Reading mutations in a minibinder for a GCN5-related N-acetyltransferase

The target is a GCN5-related N-acetyltransferase from Coriobacteriales.

Target sequence: MPQATSGVIHRPFEDADFDAVVDICVRIWCTGVEGVYDRMIFGRVMTAGALRRSQIATVATKDGVVVGACFGGLSQGGSSTTNEVWSVRFDELMTIARKRAKIGGIEVEETLFSRLRMYTTADVFISFGYTNAESEVNLLVVDPRHMHEGIGTRLFEDMVLALCSEDAHGCFVVLREDYDLEFFEHRGLSCIQRKGGASGDTGDRVIYLYGRRL

Starting minibinder sequence: MLKKLERTLKALKEGTPDVDEAIEVLKEYLDKLYKGDEDEGPVTPEERKVGMEVLKELAKKHPEELMEAFL

In silico complex, binder last:
């Protein structure tokens, strides 16, 4: 039951929702990138990157407006399960992002390298085949203007149920140190691995693997 | 890139790998997967398949070396 007084409706992601989810990602994760054009490129990369790894995708809407999203994928075979359509779109967006990183400032380059390290971390972890690697939460975002309304919790709990229904016995998430780690700790995830932070440059931020049984 | 990956996978499966070389080939593959290559373009589906098999073999047979390099 959504709360009757909240007006928040949870439904499957549709391609028409893509730009709305990108806008939320930009607000949350691209604050260090100064140009609107570059922020939109990396927001699209982040959103498409999550979709290409996901088989379960949900949005939360309020008054017809997307205010949150959660994407999750299956990885029981020792590799992420690819969504072919979104993989093609992601590759196209990455081509643009790579060109911008070469001519942008350090923040543009760091944004790309951080994303690359997160994907590499996930793929290496999945290859070990641990129970917690059987599924991945690839994106969980809530419009900052609607935080503290329980939207993120509902999105995550619905994702857990959906991943369980696909016979996943555990899940993980790759996080940066500047993400809301406490949210996931409250959802029963614990730190599996911590990587990075040794070099002192902006391209070597700490990455965490958080996971739980399902 | 495909020939490198196939040669590496063969050596891993046959139990005669140069593990340091295998990790370097994997690093090249992952860089191409995410950064691309200006001359060769993006990773092909065949390269992706074999690259993932290399990763799985390393995780199975040389987990400490893989973990040290990436995790």

All structures and binding effects described here are predicted by computation, not measured in a laboratory.

Assume the binder's Leu66, which lies in helix 4 against the target's Val124 and Phe128, is changed to Asp. Is binding predicted to drop? Yes, it is, and the mutant has no reliable placement on the target. A charged carboxylate is probably costly to bury against these two nonpolar side chains.

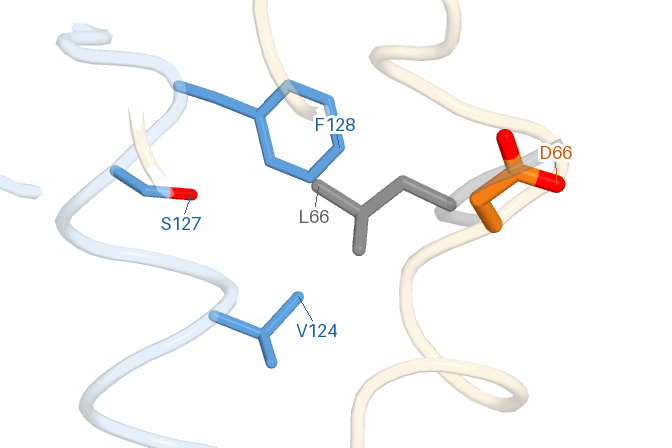
Leu66 to Asp on the earlier design's pose, with the old side chain gray, the new one orange and the target's Val124, Ser127 and Phe128 blue. Dashes in these pictures mark polar contacts in a single prediction; some don't hold up in repeat predictions, and the text doesn't count them.

The binder's Tyr34, in helix 2, touches the target's Leu116 and Tyr119 and hydrogen-bonds to Asp123 and, through its backbone, Arg98. Leu55, in binder helix 3, rests on the target's Asp123, Val124 and Ser127. Would Tyr34 to Phe with Leu55 to Lys loosen the grip? Yes, the predicted grip loosens, with no dependable pose. Either losing the hydroxyl or placing a charge by Val124 could be responsible.

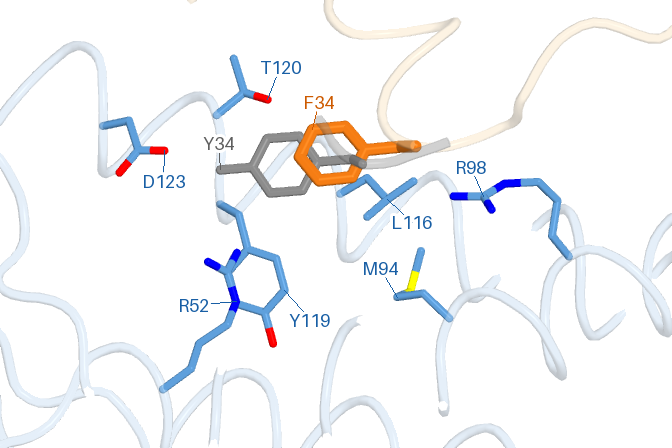
Tyr34 to Phe, with target residues including Leu116, Tyr119 and Asp123.

Val43 sits in a binder loop without lasting target contact. Is Val43 to Ala beneficial, detrimental or neutral? It is predicted to be beneficial, and this mutant becomes the best design so far. Alanine makes no stable contact either, so the interface does not explain the gain.

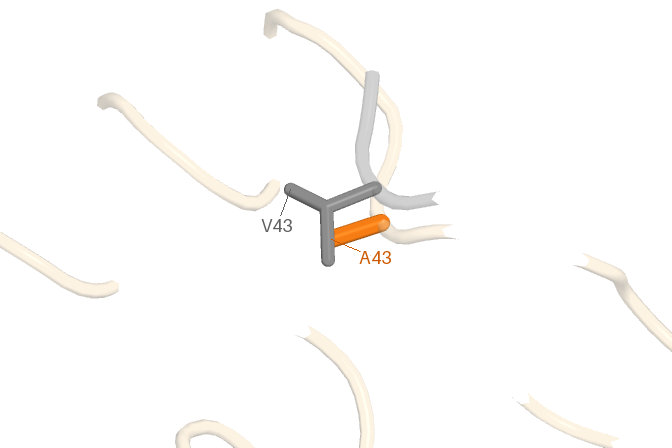
Val43 to Ala, with no target residue near enough to draw.

What is the likely effect of Glu65 to Ala, at a position in binder helix 4 with no regular target partner? A large gain in binding is predicted, and the mutation is carried forward. Ala65 also stays off the target, but contacts shift elsewhere: the binder's Tyr34 gains the target's Arg53 and Phe90 while losing its backbone bond to Arg98. The benefit may be indirect, perhaps because alanine favors a helix.

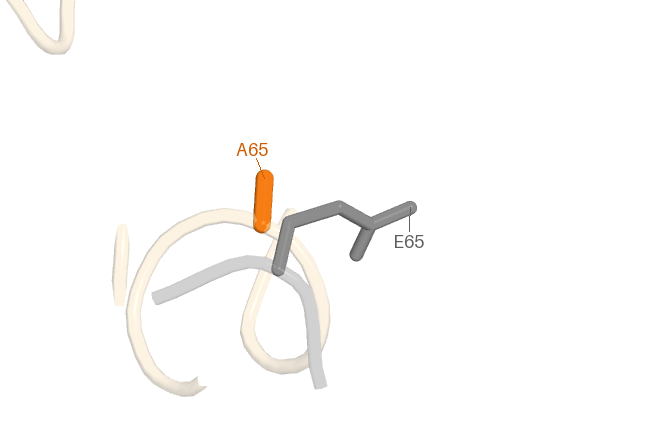
Glu65 to Ala, with no target residue close enough to show.

The binder's Tyr34 now hydrogen-bonds to the target's Arg53 and Asp123 and lies against Phe90, Leu116 and Tyr119. If you try Tyr34 to Asn, what do you anticipate? Essentially no change in binding is predicted, and tyrosine stays. Asparagine keeps Leu116 and bonds through its backbone to the target's Arg98, as does the binder's Leu33. Such rearrangements may offset the missing ring.

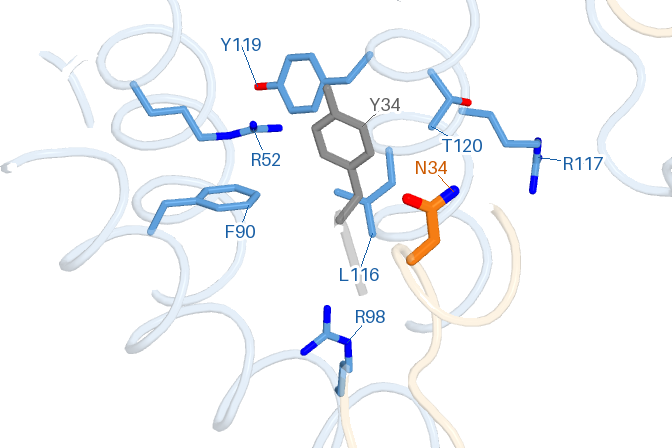
Tyr34 to Asn, with target residues including Phe90, Arg98 and Leu116.

Next to Tyr34 in binder helix 2, Lys35 touches the target's Leu116 and bonds through its backbone to Arg98. Does Tyr34 to Lys with Lys35 to Arg tighten or loosen the modelled complex? It loosens it greatly, leaving no trustworthy pose. Extra positive charge near the target's arginines may be unwelcome, though the two mutations cannot be judged separately.

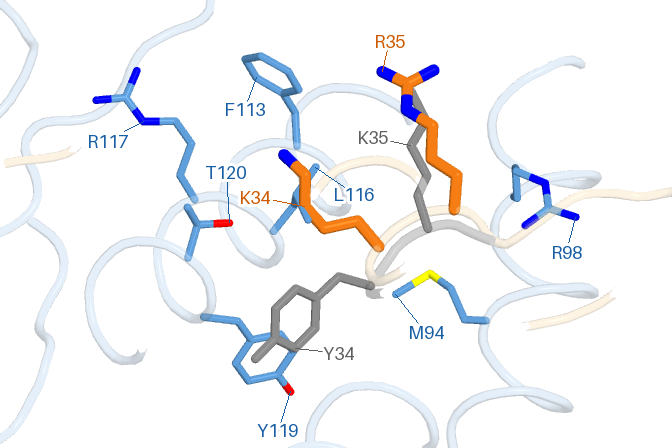
Tyr34 to Lys and Lys35 to Arg on the earlier pose, near the target's Arg98, Phe113, Leu116 and Arg117.

Assume Tyr34 to Met is introduced, replacing the binder ring beside the target's Phe90 and Tyr119. Is binding predicted to drop? Yes, sharply. Methionine touches the target's Leu116, Arg117 and Thr120 but loses the bonds to Arg53 and Asp123. Asparagine gives up those bonds too, with similar shifts elsewhere, so the contacts do not explain why methionine fares so much worse.

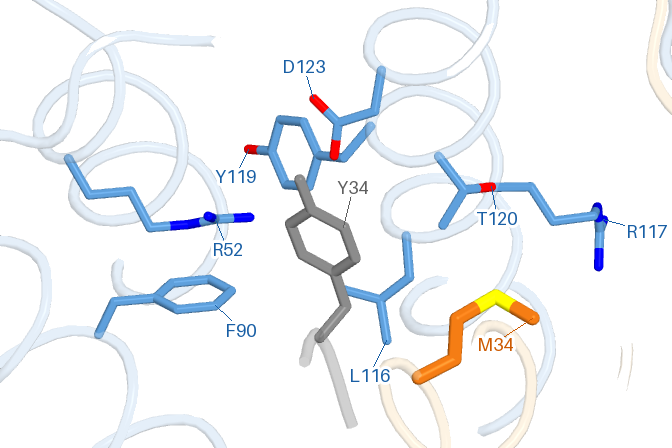
Tyr34 to Met, with target residues including Leu116, Arg117 and Thr120.

The binder's Lys35 leans on the target's Leu116, and its Met67, in helix 4, on the target's Phe128. Would a mutant with Lys35 to Met and Met67 to Lys lose grip? No, its predicted grip tightens, and both mutations join the best design so far. Met35 keeps the backbone bond to Arg98 and spreads across the target's Leu112, Phe113 and Leu116, a nonpolar patch that plausibly suits it. Lys67 retains Phe128 and adds a hydrogen bond to the target's Tyr130. Either or both could supply the gain.

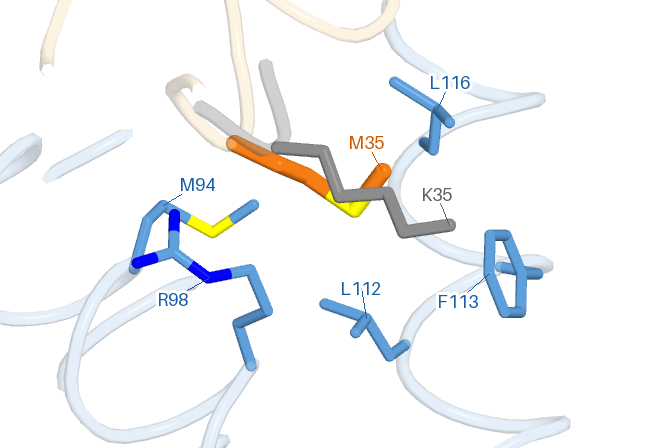
Lys35 to Met, with the target's Met94, Arg98, Leu112, Phe113 and Leu116.

Arg48, in binder helix 3, now touches the target's Ser79. Would you call Arg48 to Met beneficial, detrimental or neutral? The prediction is detrimental. Methionine finds no lasting partner, and the binder's Leu33 parts from the target's Gly78 and Ser79. A long polar side chain may be a better match for this target loop.

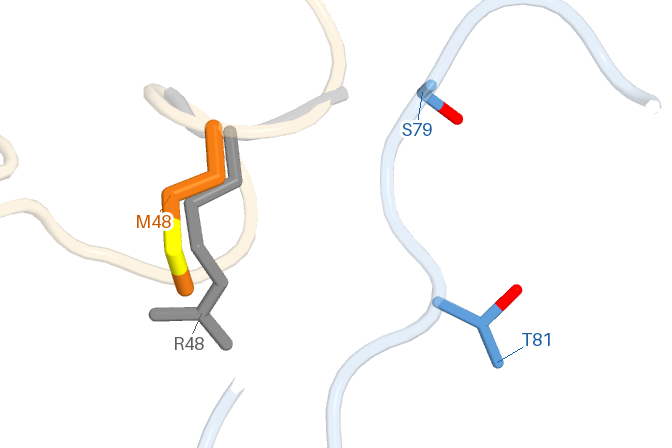
Arg48 to Met, with the target's Ser79 and Thr81.

Phe70, in binder helix 4, meets the target's Val124 and bonds through its backbone to Lys195, while the binder's Tyr34 still reaches Arg53 and Asp123. What is the likely effect of Tyr34 to Ile with Phe70 to Glu? A loss in binding is predicted. The binder shifts, with Ile34 against the target's Phe113, Leu116 and Thr120 and Glu70 only grazing Lys195. Removing either ring could account for the loss.

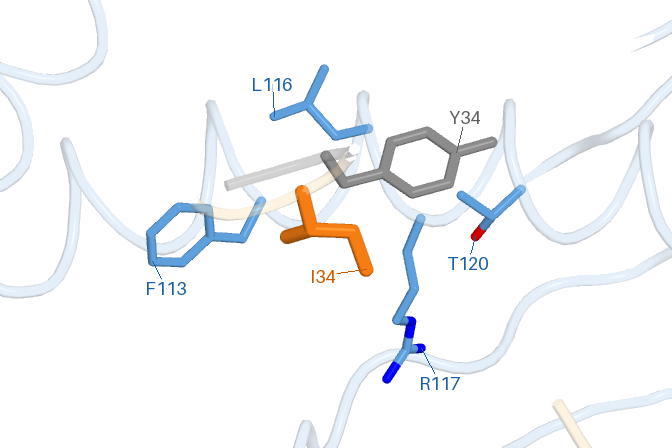
Tyr34 to Ile, with the old binder laid onto the new pose near the target's Phe113, Leu116 and Thr120.

Ala59, in binder helix 3, sits against the target's Ser127 and Phe128. If you try Ala59 to Met, what do you expect? Predicted binding declines steeply. Methionine keeps Phe128 but loses Ser127, and the binder lets go of the target's Gly78 and Ser79. The helices probably approach too closely here to fit a longer side chain.

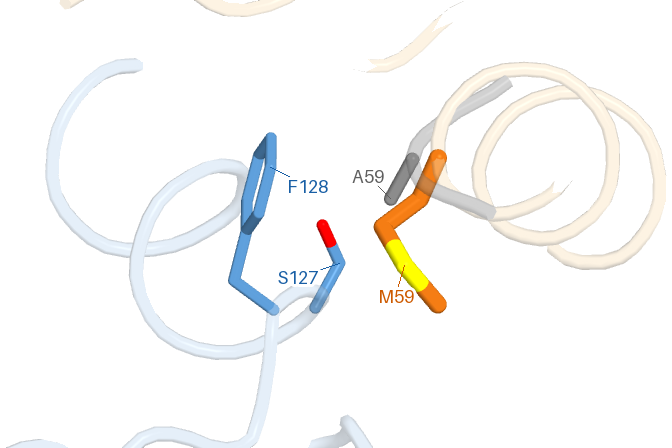
Ala59 to Met, with the target's Ser127 and Phe128.

The binder's Lys67 contacts the target's Phe128 and Tyr130, and its Tyr34 bonds to Arg53 and Asp123. Does Tyr34 to Glu with Lys67 to His tighten or loosen the computed complex? It loosens it markedly. In a shifted pose, Glu34 forms a salt bridge with the target's Arg117 and a hydrogen bond to Thr120, while His67 trades Tyr130 for the target's Gln193. The new bonds apparently fail to repay what is lost, though neither mutation can be singled out.

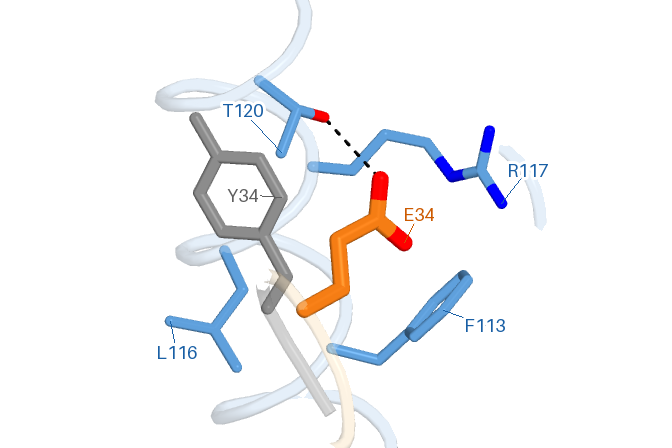
Tyr34 to Glu, with the old binder laid onto the new pose near the target's Leu116, Arg117 and Thr120.

Assume Ala59 to Tyr replaces the binder's methyl group beside the target's Ser127 and Phe128. Is binding predicted to drop? Yes, by a wide margin, and no convincing bound arrangement emerges. Aromatic rings often pair well, but there seems to be no room for one on this side of Phe128.

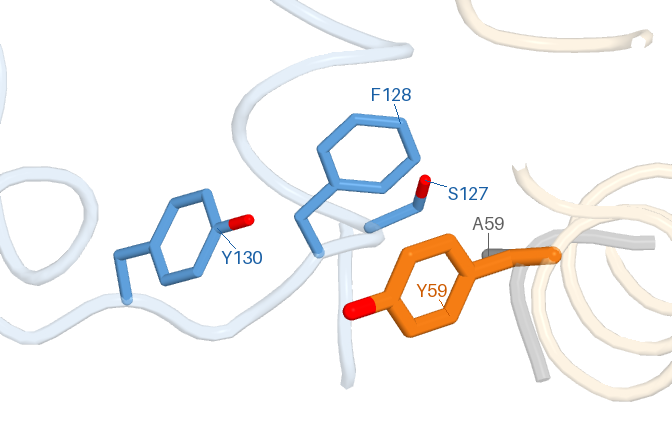
Ala59 to Tyr, with the target's Ser127, Phe128 and Tyr130.

In binder helix 2, Leu30 touches the target's Thr120, and Met35 covers the target's Leu112, Phe113 and Leu116. Would Leu30 to Tyr with Met35 to Phe weaken the grip? Yes, the predicted grip is far weaker. Tyr30 adds a hydrogen bond to the target's Asp123, but Phe35 loses Leu112 and the backbone bond to Arg98. One or both rigid rings may keep the helix from seating as before.

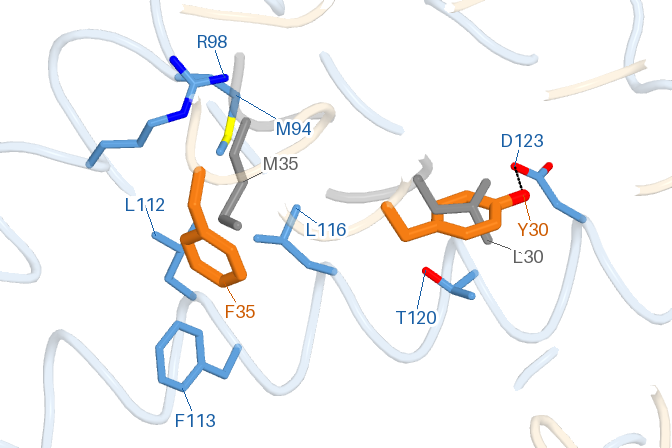
Met35 to Phe and Leu30 to Tyr, with target residues including Phe113, Leu116, Thr120 and Asp123.

The binder's Leu55 spans the target's Asp123, Val124 and Ser127. Is Leu55 to Phe beneficial, detrimental or neutral? It is predicted to be strongly detrimental. Phenylalanine keeps Val124 and Ser127 but loses Asp123, and the binder's Tyr34 loses its bond to the target's Arg53. Both side chains are nonpolar, so shape and size probably matter here.

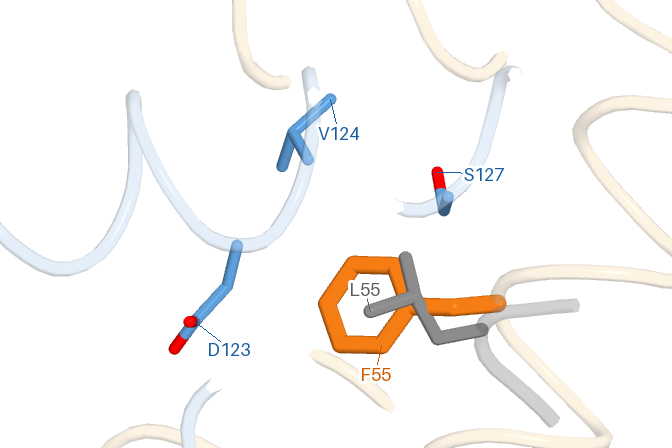
Leu55 to Phe, with the target's Asp123, Val124 and Ser127.

What is the likely effect of Ala59 to His, at the binder position facing the target's Ser127 and Phe128? A large loss in binding is predicted, and the mutant cannot be placed with confidence. Methionine, tyrosine and histidine differ in chemistry but are all larger than alanine, which suggests crowding.

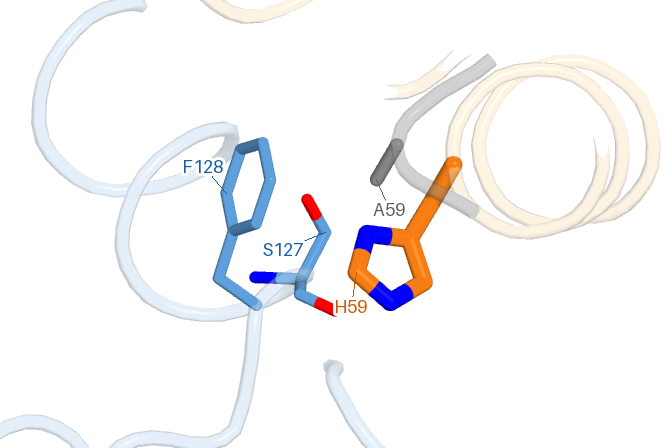
Ala59 to His, with the target's Ser127 and Phe128.

Glu38, in a binder loop, forms a salt bridge with the target's Lys102, while the binder's Leu55 lies over Asp123, Val124 and Ser127. If you try Glu38 to Trp with Leu55 to Lys, what do you anticipate? Predicted binding declines severely. Trp38 lies along the target's Arg98, Lys99 and Lys102 without a salt bridge. Lys55 bonds to the backbone of Asp123 but leaves Val124. Both mutants containing Lys55 fare poorly, though neither isolates it.

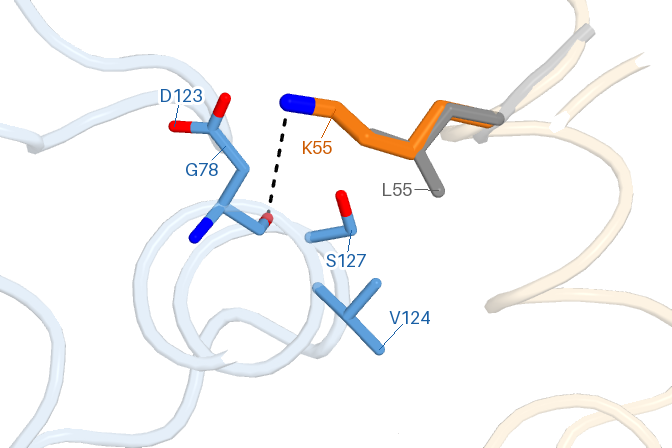
Leu55 to Lys, with the target's Gly78, Asp123, Val124 and Ser127.

Does Leu30 to Val, which shortens the binder side chain touching the target's Thr120, tighten or loosen the modelled complex? It loosens it. Valine still reaches Thr120, but the binder moves: its Leu33 leaves the target's Gly78 and Ser79, and its Tyr34 leaves Arg53. Leucine may help set the position of helix 2.

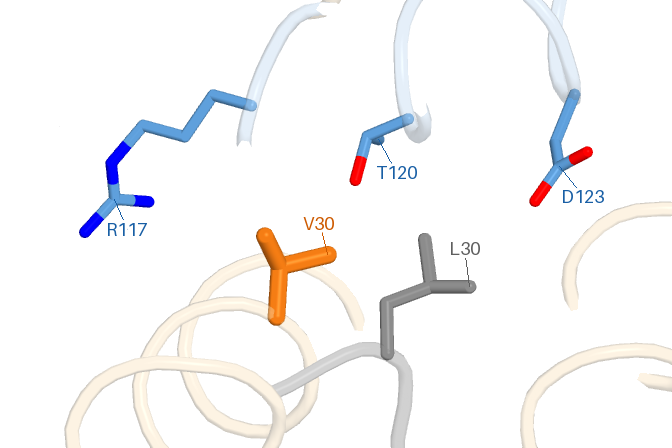
Leu30 to Val, with the target's Arg117, Thr120 and Asp123.

The best design overall combines Lys35 to Met, Val43 to Ala, Glu65 to Ala and Met67 to Lys. It is predicted to bind far better than the start, with a confidently modelled interface.

Final sequence: MLKKLERTLKALKEGTPDVDEAIEVLKEYLDKLYMGDEDEGPATPEERKVGMEVLKELAKKHPEALKEAFL

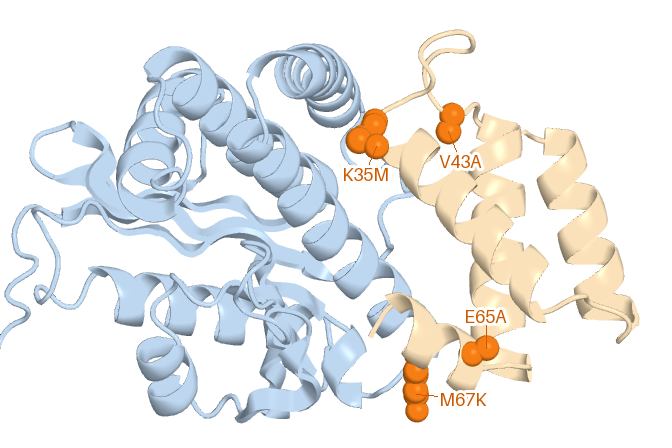
The whole final complex, with the target pale blue, the binder pale orange and side chains that differ from the start as orange spheres.

The predictions favor a binder that lays closely fitting nonpolar side chains along the target's helical stretch from Leu112 to Phe128, supported by polar bonds. In binder helix 2, that means Leu30 on Thr120, Met35 on Leu112, Phe113 and Leu116, and Tyr34 combining ring contacts with bonds to Arg53 and Asp123. Asparagine does about as well at position 34 where it is tried, whereas methionine does far worse.

Around the target's Val124, Ser127 and Phe128, the predictions favor leucine at binder positions 55 and 66 and a small alanine at 59, with Pro63, Phe70 and Leu71 completing the nonpolar surface. The binder's Glu38, Arg48 and Lys67 offer polar side chains to the target's Lys102, Ser79 and Tyr130, respectively, although the benefit of Lys67 is seen only together with Met35. Away from the interface, alanine is favored at binder positions 43 and 65.

The changes to avoid, by these predictions, are bulk at binder position 59, phenylalanine at 55, aspartate at 66, valine at 30 and methionine at 48. An added hydrogen bond or salt bridge does not ensure better predicted binding when existing contacts are lost along with it.